# Reading an antibody interface with acylphosphatase

The starting design is an antibody Fv that sits against two helices and the adjoining loop and strand of a Bacteroidota acylphosphatase.

Target: MKHLNIIITGKVQGVGFRETTKIIANQMMVTGFVRNEKDGSVYIEAEGENVFLEEFVNWCHEGPDRSRVENVAVSDGEVKNYRNFEILRK

Starting design: VH: QVQLVQSGAEVKKPGSSVKVSCKASGGTFRFYEYHWVRQAPGQGLEWMGGIFPFFDIEDYNQRFKGRVTITADESTSTAYMELSSLRSEDTAVYYCARNLDMLTSGRRIAYWGQGTLVTVSS VL: DIVMTQTPLSLSVTPGQPASISCRSSQSLPVKSGRIRLHWYLQKPGQSPQLLIYFASKRASGVPDRFSGSGSGTDFTLKISRVEAEDVGVYYCMQDDQLPPTFGQGTKLEIK

Structure prediction before any mutation:
Amino acid sequence: MKHLNIIITGKVQGVGFRETTKIIANQMMVTGFVRNEKDGSVYIEAEGENVFLEEFVNWCHEGPDRSRVENVAVSDGEVKNYRNFEILRK
Amino acid sequence: QVQLVQSGAEVKKPGSSVKVSCKASGGTFRFYEYHWVRQAPGQGLEWMGGIFPFFDIEDYNQRFKGRVTITADESTSTAYMELSSLRSEDTAVYYCARNLDMLTSGRRIAYWGQGTLVTVSS
Amino acid sequence: DIVMTQTPLSLSVTPGQPASISCRSSQSLPVKSGRIRLHWYLQKPGQSPQLLIYFASKRASGVPDRFSGSGSGTDFTLKISRVEAEDVGVYYCMQDDQLPPTFGQGTKLEIK
């Protein structure tokens, strides 16, 4: 079990990113959340087994069809034991 | 396992239409993008168009000037490509293809059907 | 449309020798999230095309490590370090950065 903090930049808001992220997370047994940031980025906290987190991050680099992901910044964090994957509003 | 199984070969007359089917398995059908690519005898590959059911997106190559219609039936996990006003130069193998990963545009054309030969002759 | 130009169009190689195929795009293909949307396909005789290399340099599942891809901007290269008989077929590069996706004209690889 690991915790990742993920910041996604580019054309990433208004393109179905949050909804598709939740579907992908559930398929990969990843818990945490996704939200839009005021600066136009998408912020994710993701917890899961290392192999599934690697696949999840790979998907973030690609993004949904209408997005254009320019950069994905990943850092480790302390495990918070999220129980599901949620879409958050600030 | 991902599989794309296409309908059988067809012989058509100029001016008619052909509709080729592509039944997909190996994943949730609507979460993937389906493409049609053709190859005339002894020639290279030409993208015709694609459909992404989850996003309700259709894209077409302008070279076909509206002669191509791509549809999908989620209940049967089947994509279709219809080419109208057939000409002899439309004689080709028609491939359906699926993208690699779900809900994304990355690595678009990855898995290919077996191809469908369409022969247009008078 | 982005035109993809391959050289050579035909290549005859002695088994065990290296091979190199060039692909040039009519427009620079951008790096987005560390990725370039340039891919390579192999069509073996009588078969459908198969994905070989994606994002310029990543091998698809099951592809031997003797295949490698490289390049950026407008210039891309597929290399085979030691050609084997099973490598015979037509190699295509393809870009899907812009619609419509476009393929190179193909490079036929034969064994001497």

Binder residues are marked VH or VL, and unmarked residues belong to the target. Numbering is sequential along each chain and follows no antibody scheme.

CDR-H3 lies across Thr20, Ile23, Ile24 and Trp59, while CDR-H2 reaches Pro64, Asp65 and Arg66. CDR-L1 meets His61 and the strand from Arg68 to Glu70. All structures and binding changes are computed predictions, unconfirmed by measurement. Each candidate is built from and compared with the reference, the best design so far.

## Candidate 1

Problem: VH Ser105 rests against Asp65. What does changing serine 105 to glutamine do?

Solution: The candidate ranks far lower. No reliable pose emerges, so crowding by the longer side chain is only a guess.

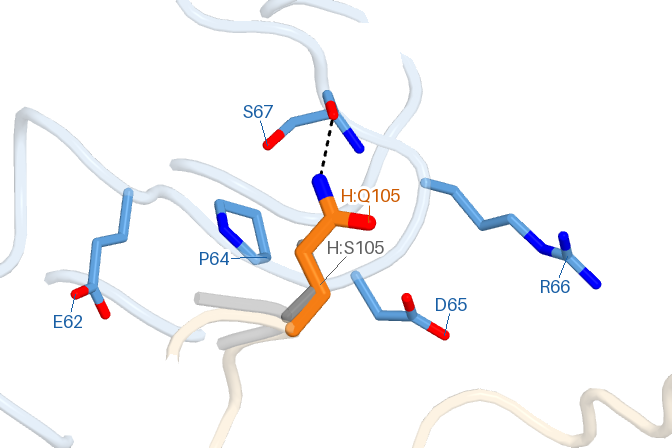
VH serine 105 to glutamine near Glu62 and Asp65, with the old side chain gray, the new one orange and target residues blue. The close-ups each come from a single predicted structure, whose polar contacts are dashed; the discussion ignores those that don't recur across predictions.

## Candidate 2

Problem: VH Ser105 touches Asp65, while VL Ser33 hydrogen-bonds to His61 and the Glu70 backbone and touches Val69. How do VH serine 105 to glycine and VL serine 33 to alanine fare?

Solution: Predicted binding is greatly reduced, and the pose is uncertain. Both substitutions remove a hydroxyl, and either loss could matter.

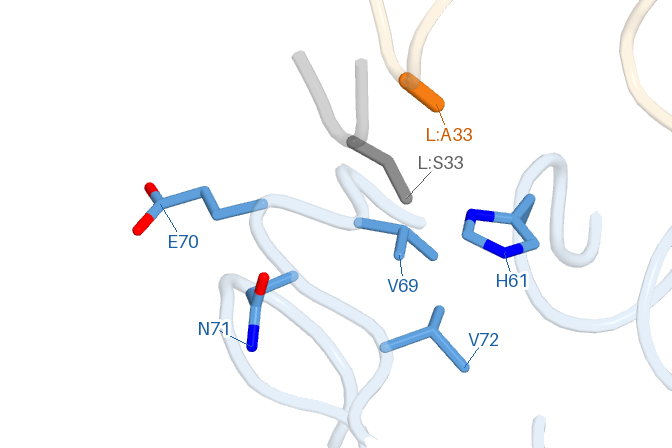
VL serine 33 to alanine beside His61, Val69 and Glu70.

## Candidate 3

Problem: VL Ser33 sits against His61, Val69 and Glu70. What follows from serine 33 to phenylalanine?

Solution: This ranks far lower, with no dependable pose. The ring may be too bulky, and it cannot replace a hydroxyl's hydrogen bonding.

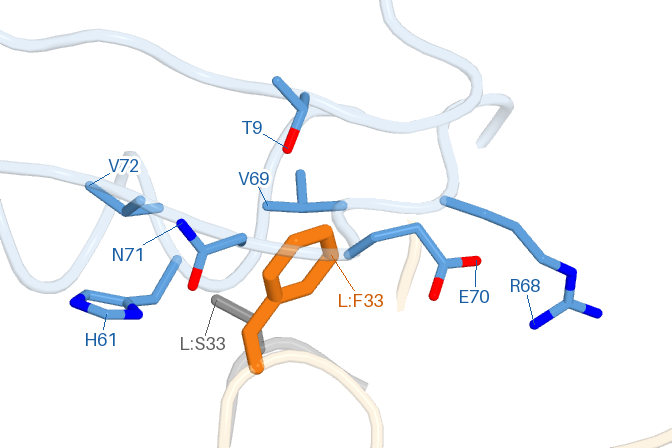
VL serine 33 to phenylalanine, overlaid on the earlier pose near His61 and Glu70.

## Candidate 4

Problem: VH Thr104 touches Trp59 and hydrogen-bonds to the Gly63 backbone. How does threonine 104 to histidine compare?

Solution: Predicted binding is reduced. The binder cannot be placed with confidence, but the ring may fit poorly where threonine sits.

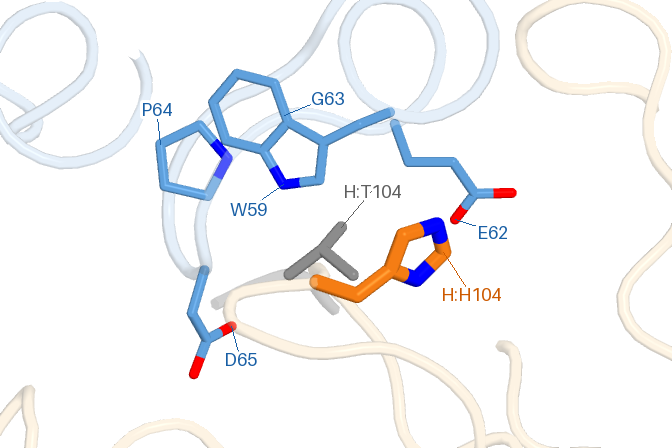
VH threonine 104 to histidine near Trp59 and Gly63.

## Candidate 5

Problem: VH Asp101 lies near Glu62, and VL Lys32 touches Arg68, both like-charge pairings. What do VH aspartate 101 to serine and VL lysine 32 to arginine do?

Solution: The candidate ranks higher and becomes the reference. VH Ser101 only grazes Glu62, while VL Arg32 stays against Arg68 and adds a salt bridge to Glu70. Reduced repulsion, the new bridge or both could be responsible.

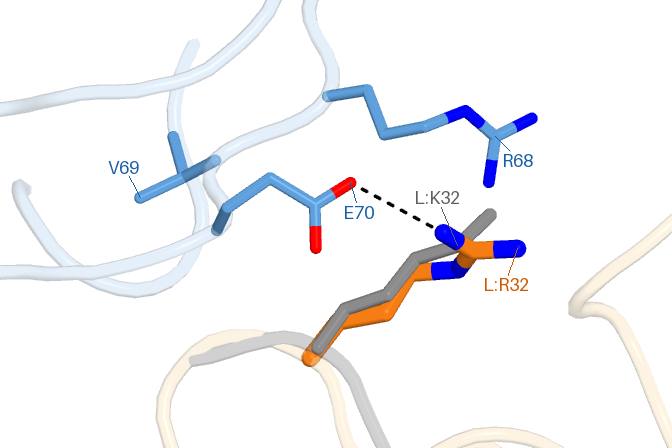
VL lysine 32 to arginine beside Arg68 and Glu70.

## Candidate 6

Problem: VH Ile57 touches Asp65 and Arg66, and VH Arg108 now has no steady partner. Where do VH isoleucine 57 to phenylalanine and VH arginine 108 to lysine rank?

Solution: Predicted binding is essentially unchanged, so neither is kept. VH Phe57 retains the same neighbors and VH Lys108 bridges to Glu62, but VH Phe54 and VH Phe55 leave Thr20. Gains and losses may cancel.

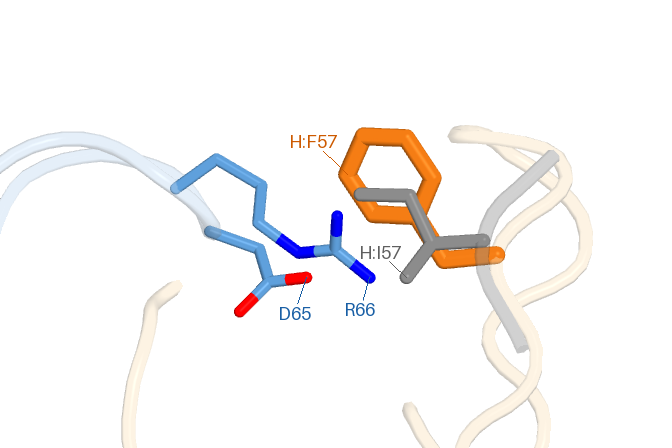
VH isoleucine 57 to phenylalanine beside Asp65 and Arg66.

## Candidate 7

Problem: VH Glu33 lies near the similarly charged Asp65, which VH Phe52 touches. What comes of VH glutamate 33 to arginine with VH phenylalanine 52 to leucine?

Solution: Predicted binding is improved, and both carry forward. VH Arg33 forms a salt bridge with Asp65, and VH Leu52 has no stable contact. VH Phe31 gains Gln27, while CDR-H2 loses packing on Thr20 and Pro64. Turning repulsion into attraction is a plausible cause, though it is not tested alone.

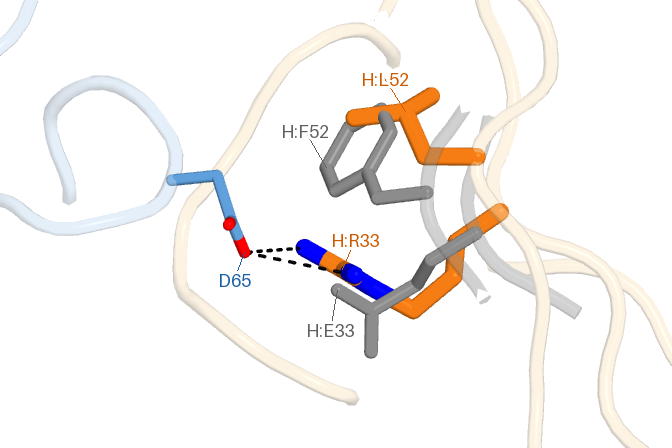
VH glutamate 33 to arginine and VH phenylalanine 52 to leucine near Asp65.

## Candidate 8

Problem: VL Arg35 lies against His61 and hydrogen-bonds to it. What is the effect of arginine 35 to lysine?

Solution: It ranks far lower. VL Lys35 keeps the packing but loses the hydrogen bond, and VL Asp96 now lies near the acidic Glu62. Arginine's broad guanidinium group seems to supply more than charge.

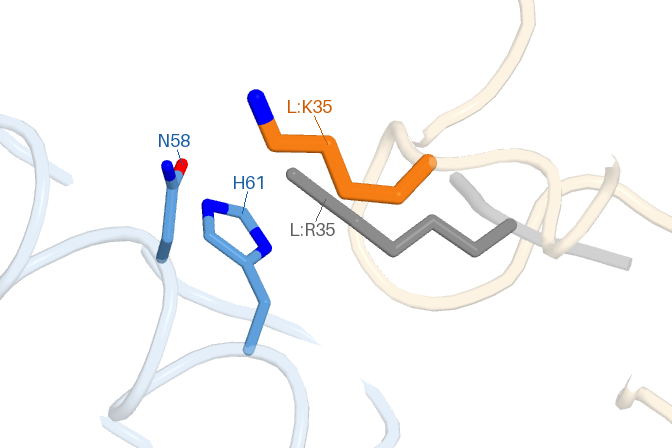
VL arginine 35 to lysine near Asn58 and His61.

## Candidate 9

Problem: VH Leu52 has no steady contact, and VH Ser105 now hydrogen-bonds to the Glu62 and Gly63 backbone. How do VH leucine 52 to phenylalanine and VH serine 105 to phenylalanine perform?

Solution: Predicted binding is sharply reduced. VH Phe52 finds no partner, and VH Ile57 leaves Asp65. VH Phe105 trades the hydrogen bonds for packing on Pro64 and Asp65, probably a poor exchange, although the substitutions are not separated.

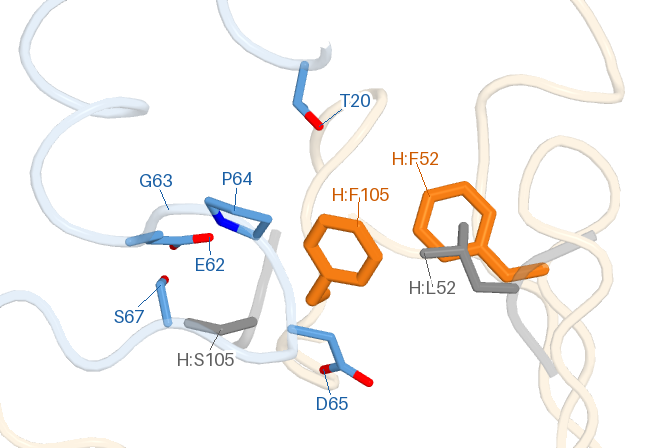
VH serine 105 to phenylalanine and VH leucine 52 to phenylalanine, with Gly63, Pro64 and Asp65.

## Candidate 10

Problem: VH Thr104 now rests on Glu62, which VL Arg37 just brushes. What happens with VH threonine 104 to phenylalanine and VL arginine 37 to leucine?

Solution: The pair ranks far lower and yields no trustworthy pose. Added bulk or lost positive charge near Glu62 could be the cause.

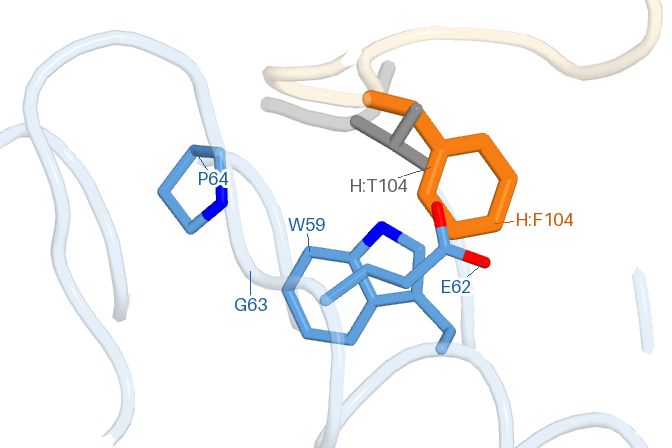
VH threonine 104 to phenylalanine near Trp59 and Glu62.

## Candidate 11

Problem: VH Arg33 forms a salt bridge with Asp65. What is the effect of arginine 33 to lysine?

Solution: This ranks higher and is the new reference. VH Lys33 keeps the bridge and also packs against Asp65. VH Ile57 gains contact with Arg66 and VH Asp59 bridges to it, though VH Phe31 leaves Gln27. The slimmer cation may let the target loop settle closer.

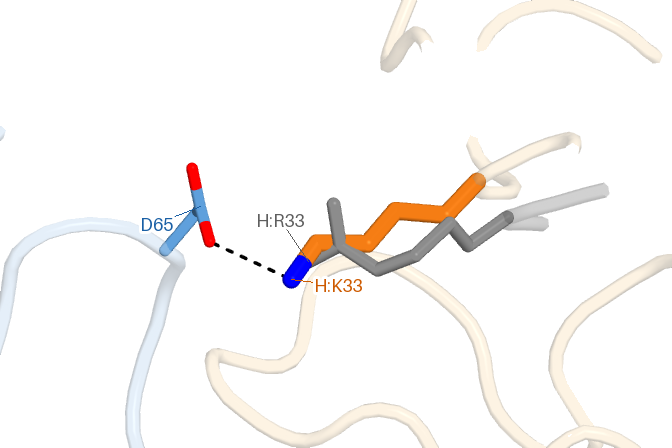
VH arginine 33 to lysine beside Asp65.

## Candidate 12

Problem: VH Ile57 contacts Asp65 and Arg66. How does isoleucine 57 to tyrosine fare?

Solution: Predicted binding is greatly reduced. VH Tyr57 touches the same residues, but the VH Asp59 bridge and VH Lys33 packing disappear. Phenylalanine is tolerated in candidate 6, so the hydroxyl or the changed surroundings may matter more than ring size.

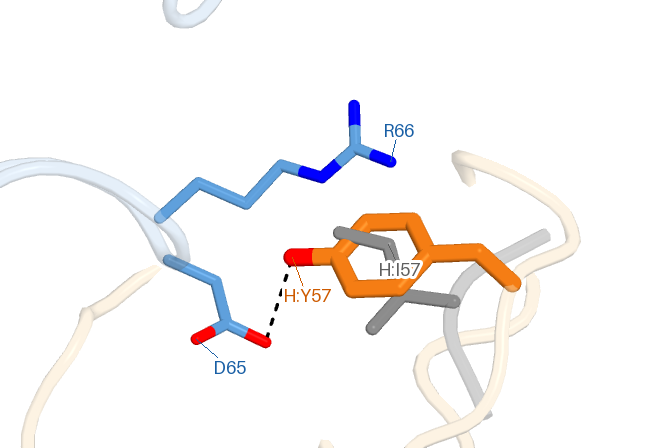
VH isoleucine 57 to tyrosine beside Asp65 and Arg66.

## Candidate 13

Problem: VH Phe54 touches Ile23, and VL Ser33 bonds to His61 and Glu70. Where do VH phenylalanine 54 to tyrosine and VL serine 33 to aspartate rank?

Solution: They rank far lower. VH Tyr54 keeps Ile23. VL Asp33 still hydrogen-bonds to His61 and touches Val72, but its backbone bonds vanish, as does the VH Asp59 bridge. Disrupted pairing with the target strand may contribute.

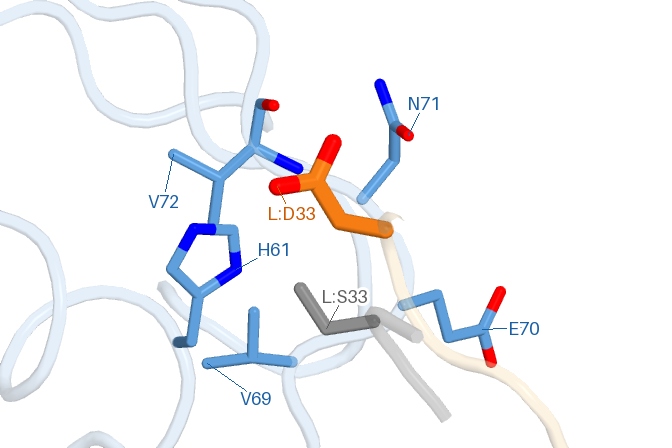
VL serine 33 to aspartate near His61, Glu70 and Val72.

## Candidate 14

Problem: VL Ser33 bonds to Glu70 and, like VL Arg35, to His61. What follows from VL serine 33 to phenylalanine with VL arginine 35 to tyrosine?

Solution: Predicted binding is strongly reduced. VL Phe33 touches Asn71, and VL Tyr35 touches Asn58 and His61, but neither hydrogen-bonds to the target. The VH Asp59 bridge also goes, and new CDR-H3 hydrogen bonds apparently cannot compensate.

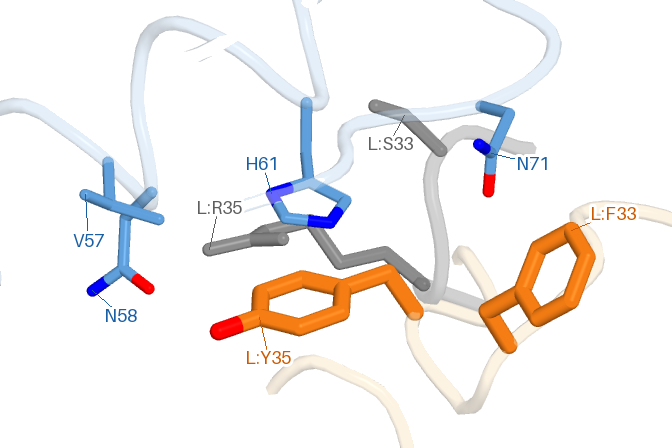
VL serine 33 to phenylalanine and VL arginine 35 to tyrosine near Asn58, His61 and Asn71, with the old binder overlaid on the new pose.

## Candidate 15

Problem: VH Ser105 bonds to the backbone of Glu62 and Gly63. What does serine 105 to isoleucine do?

Solution: The candidate ranks far lower. VH Ile105 keeps the Gly63 bond and touches Asp65 but loses the Glu62 bond, and CDR-H2 releases Arg66. The site appears to suit a small hydroxyl-bearing residue.

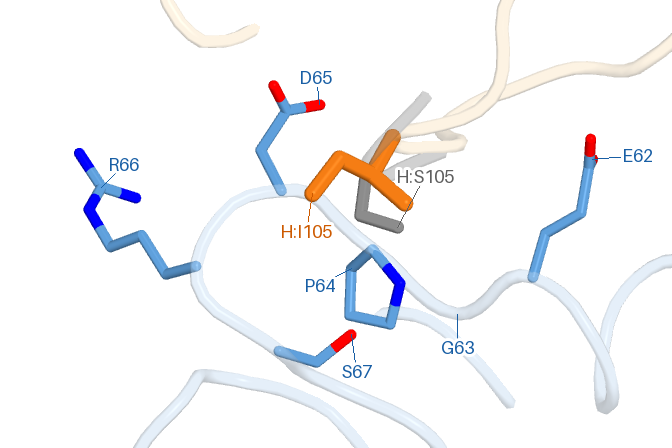
VH serine 105 to isoleucine near Glu62, Gly63 and Asp65.

## Candidate 16

Problem: VH Met102 lies on Ile24 and Gln27, and VH Thr104 on Glu62. How do VH methionine 102 to isoleucine and VH threonine 104 to methionine compare?

Solution: Predicted binding is much reduced. Both positions keep their partners, but VH Leu103 between them loses Ile24 and its backbone bond to Trp59. Either substitution may distort the loop.

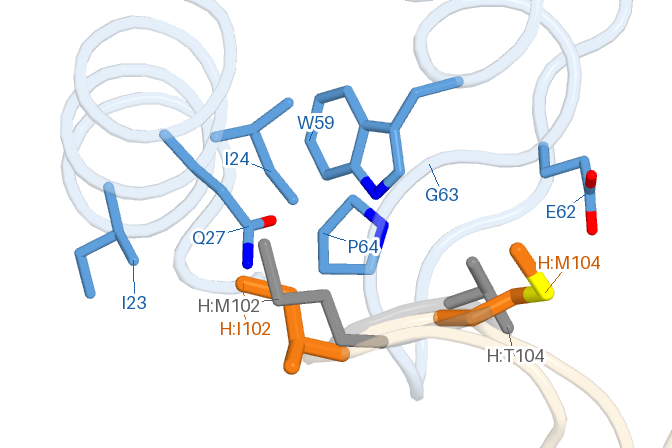
VH methionine 102 to isoleucine and VH threonine 104 to methionine, with Ile24, Gln27, Trp59 and Glu62.

## Candidate 17

Problem: VL Ser33 engages His61, Val69 and Glu70. Where does serine 33 to glutamine rank?

Solution: It ranks far lower. VL Gln33 touches His61 and Val72 without hydrogen bonding, and VL Arg32 loses its Arg68 packing and Glu70 bridge. The longer side chain probably displaces CDR-L1.

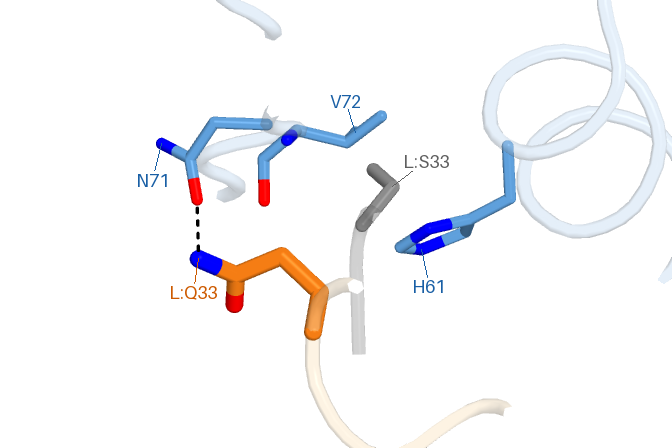
VL serine 33 to glutamine near His61 and Val72, with the old binder overlaid on the new pose.

## Candidate 18

Problem: VH Ser105 bonds to Glu62 and Gly63, and VL Ser33 to His61 and Glu70. What do VH serine 105 to glycine and VL serine 33 to alanine do in this reference?

Solution: Predicted binding is reduced. The backbone bonds to Gly63 and Glu70 survive, but those positions no longer hydrogen-bond to Glu62 or His61, and VL Arg35 also loses its His61 bond. Small residues seem to preserve the fit while giving up useful polar contacts.

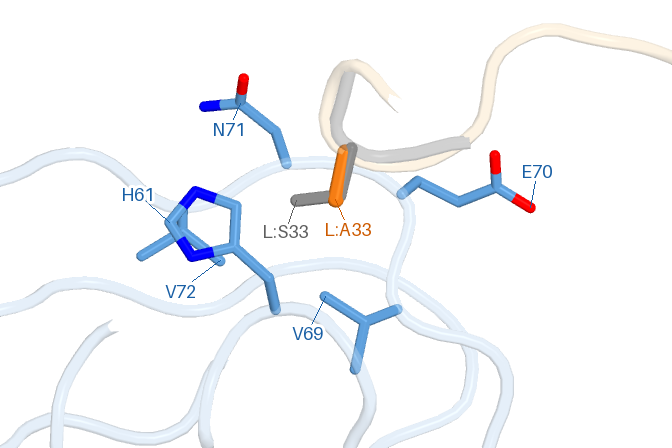
VL serine 33 to alanine beside His61, Glu70 and Asn71.

## What the target wants

Candidate 11 is the best design, ranking far higher than the start with a confidently predicted interface. It carries VH glutamate 33 to lysine, VH phenylalanine 52 to leucine, VH aspartate 101 to serine and VL lysine 32 to arginine.

Final design: VH: QVQLVQSGAEVKKPGSSVKVSCKASGGTFRFYKYHWVRQAPGQGLEWMGGILPFFDIEDYNQRFKGRVTITADESTSTAYMELSSLRSEDTAVYYCARNLSMLTSGRRIAYWGQGTLVTVSS VL: DIVMTQTPLSLSVTPGQPASISCRSSQSLPVRSGRIRLHWYLQKPGQSPQLLIYFASKRASGVPDRFSGSGSGTDFTLKISRVEAEDVGVYYCMQDDQLPPTFGQGTKLEIK

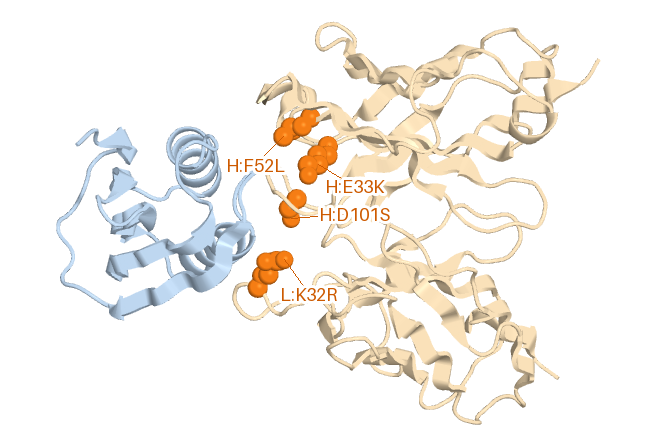
The final complex, with the target pale blue, the binder pale orange and side chains that differ from the start as orange spheres.

The predictions favor complementary charges: VH Lys33 at Asp65, VH Asp59 at Arg66, VH Arg108 at Glu62 and VL Arg32 at Glu70. Hydrophobic VH Phe31, VH Phe54, VH Met102 and VH Leu103 cover the helix around Ile23, while VH Ile57 rests on Asp65 and Arg66.

Around His61 to Gly63, they favor compact hydroxyl-bearing residues, namely VH Thr104, VH Ser105 and VL Ser33, with VL Arg35 hydrogen-bonding to His61. Every candidate that enlarges one of those small residues ranks lower. The predictions also argue against removing the two serine hydroxyls together, against lysine at VL 35 or tyrosine at VH 57, and probably against acidic residues at VH 33 and VH 101.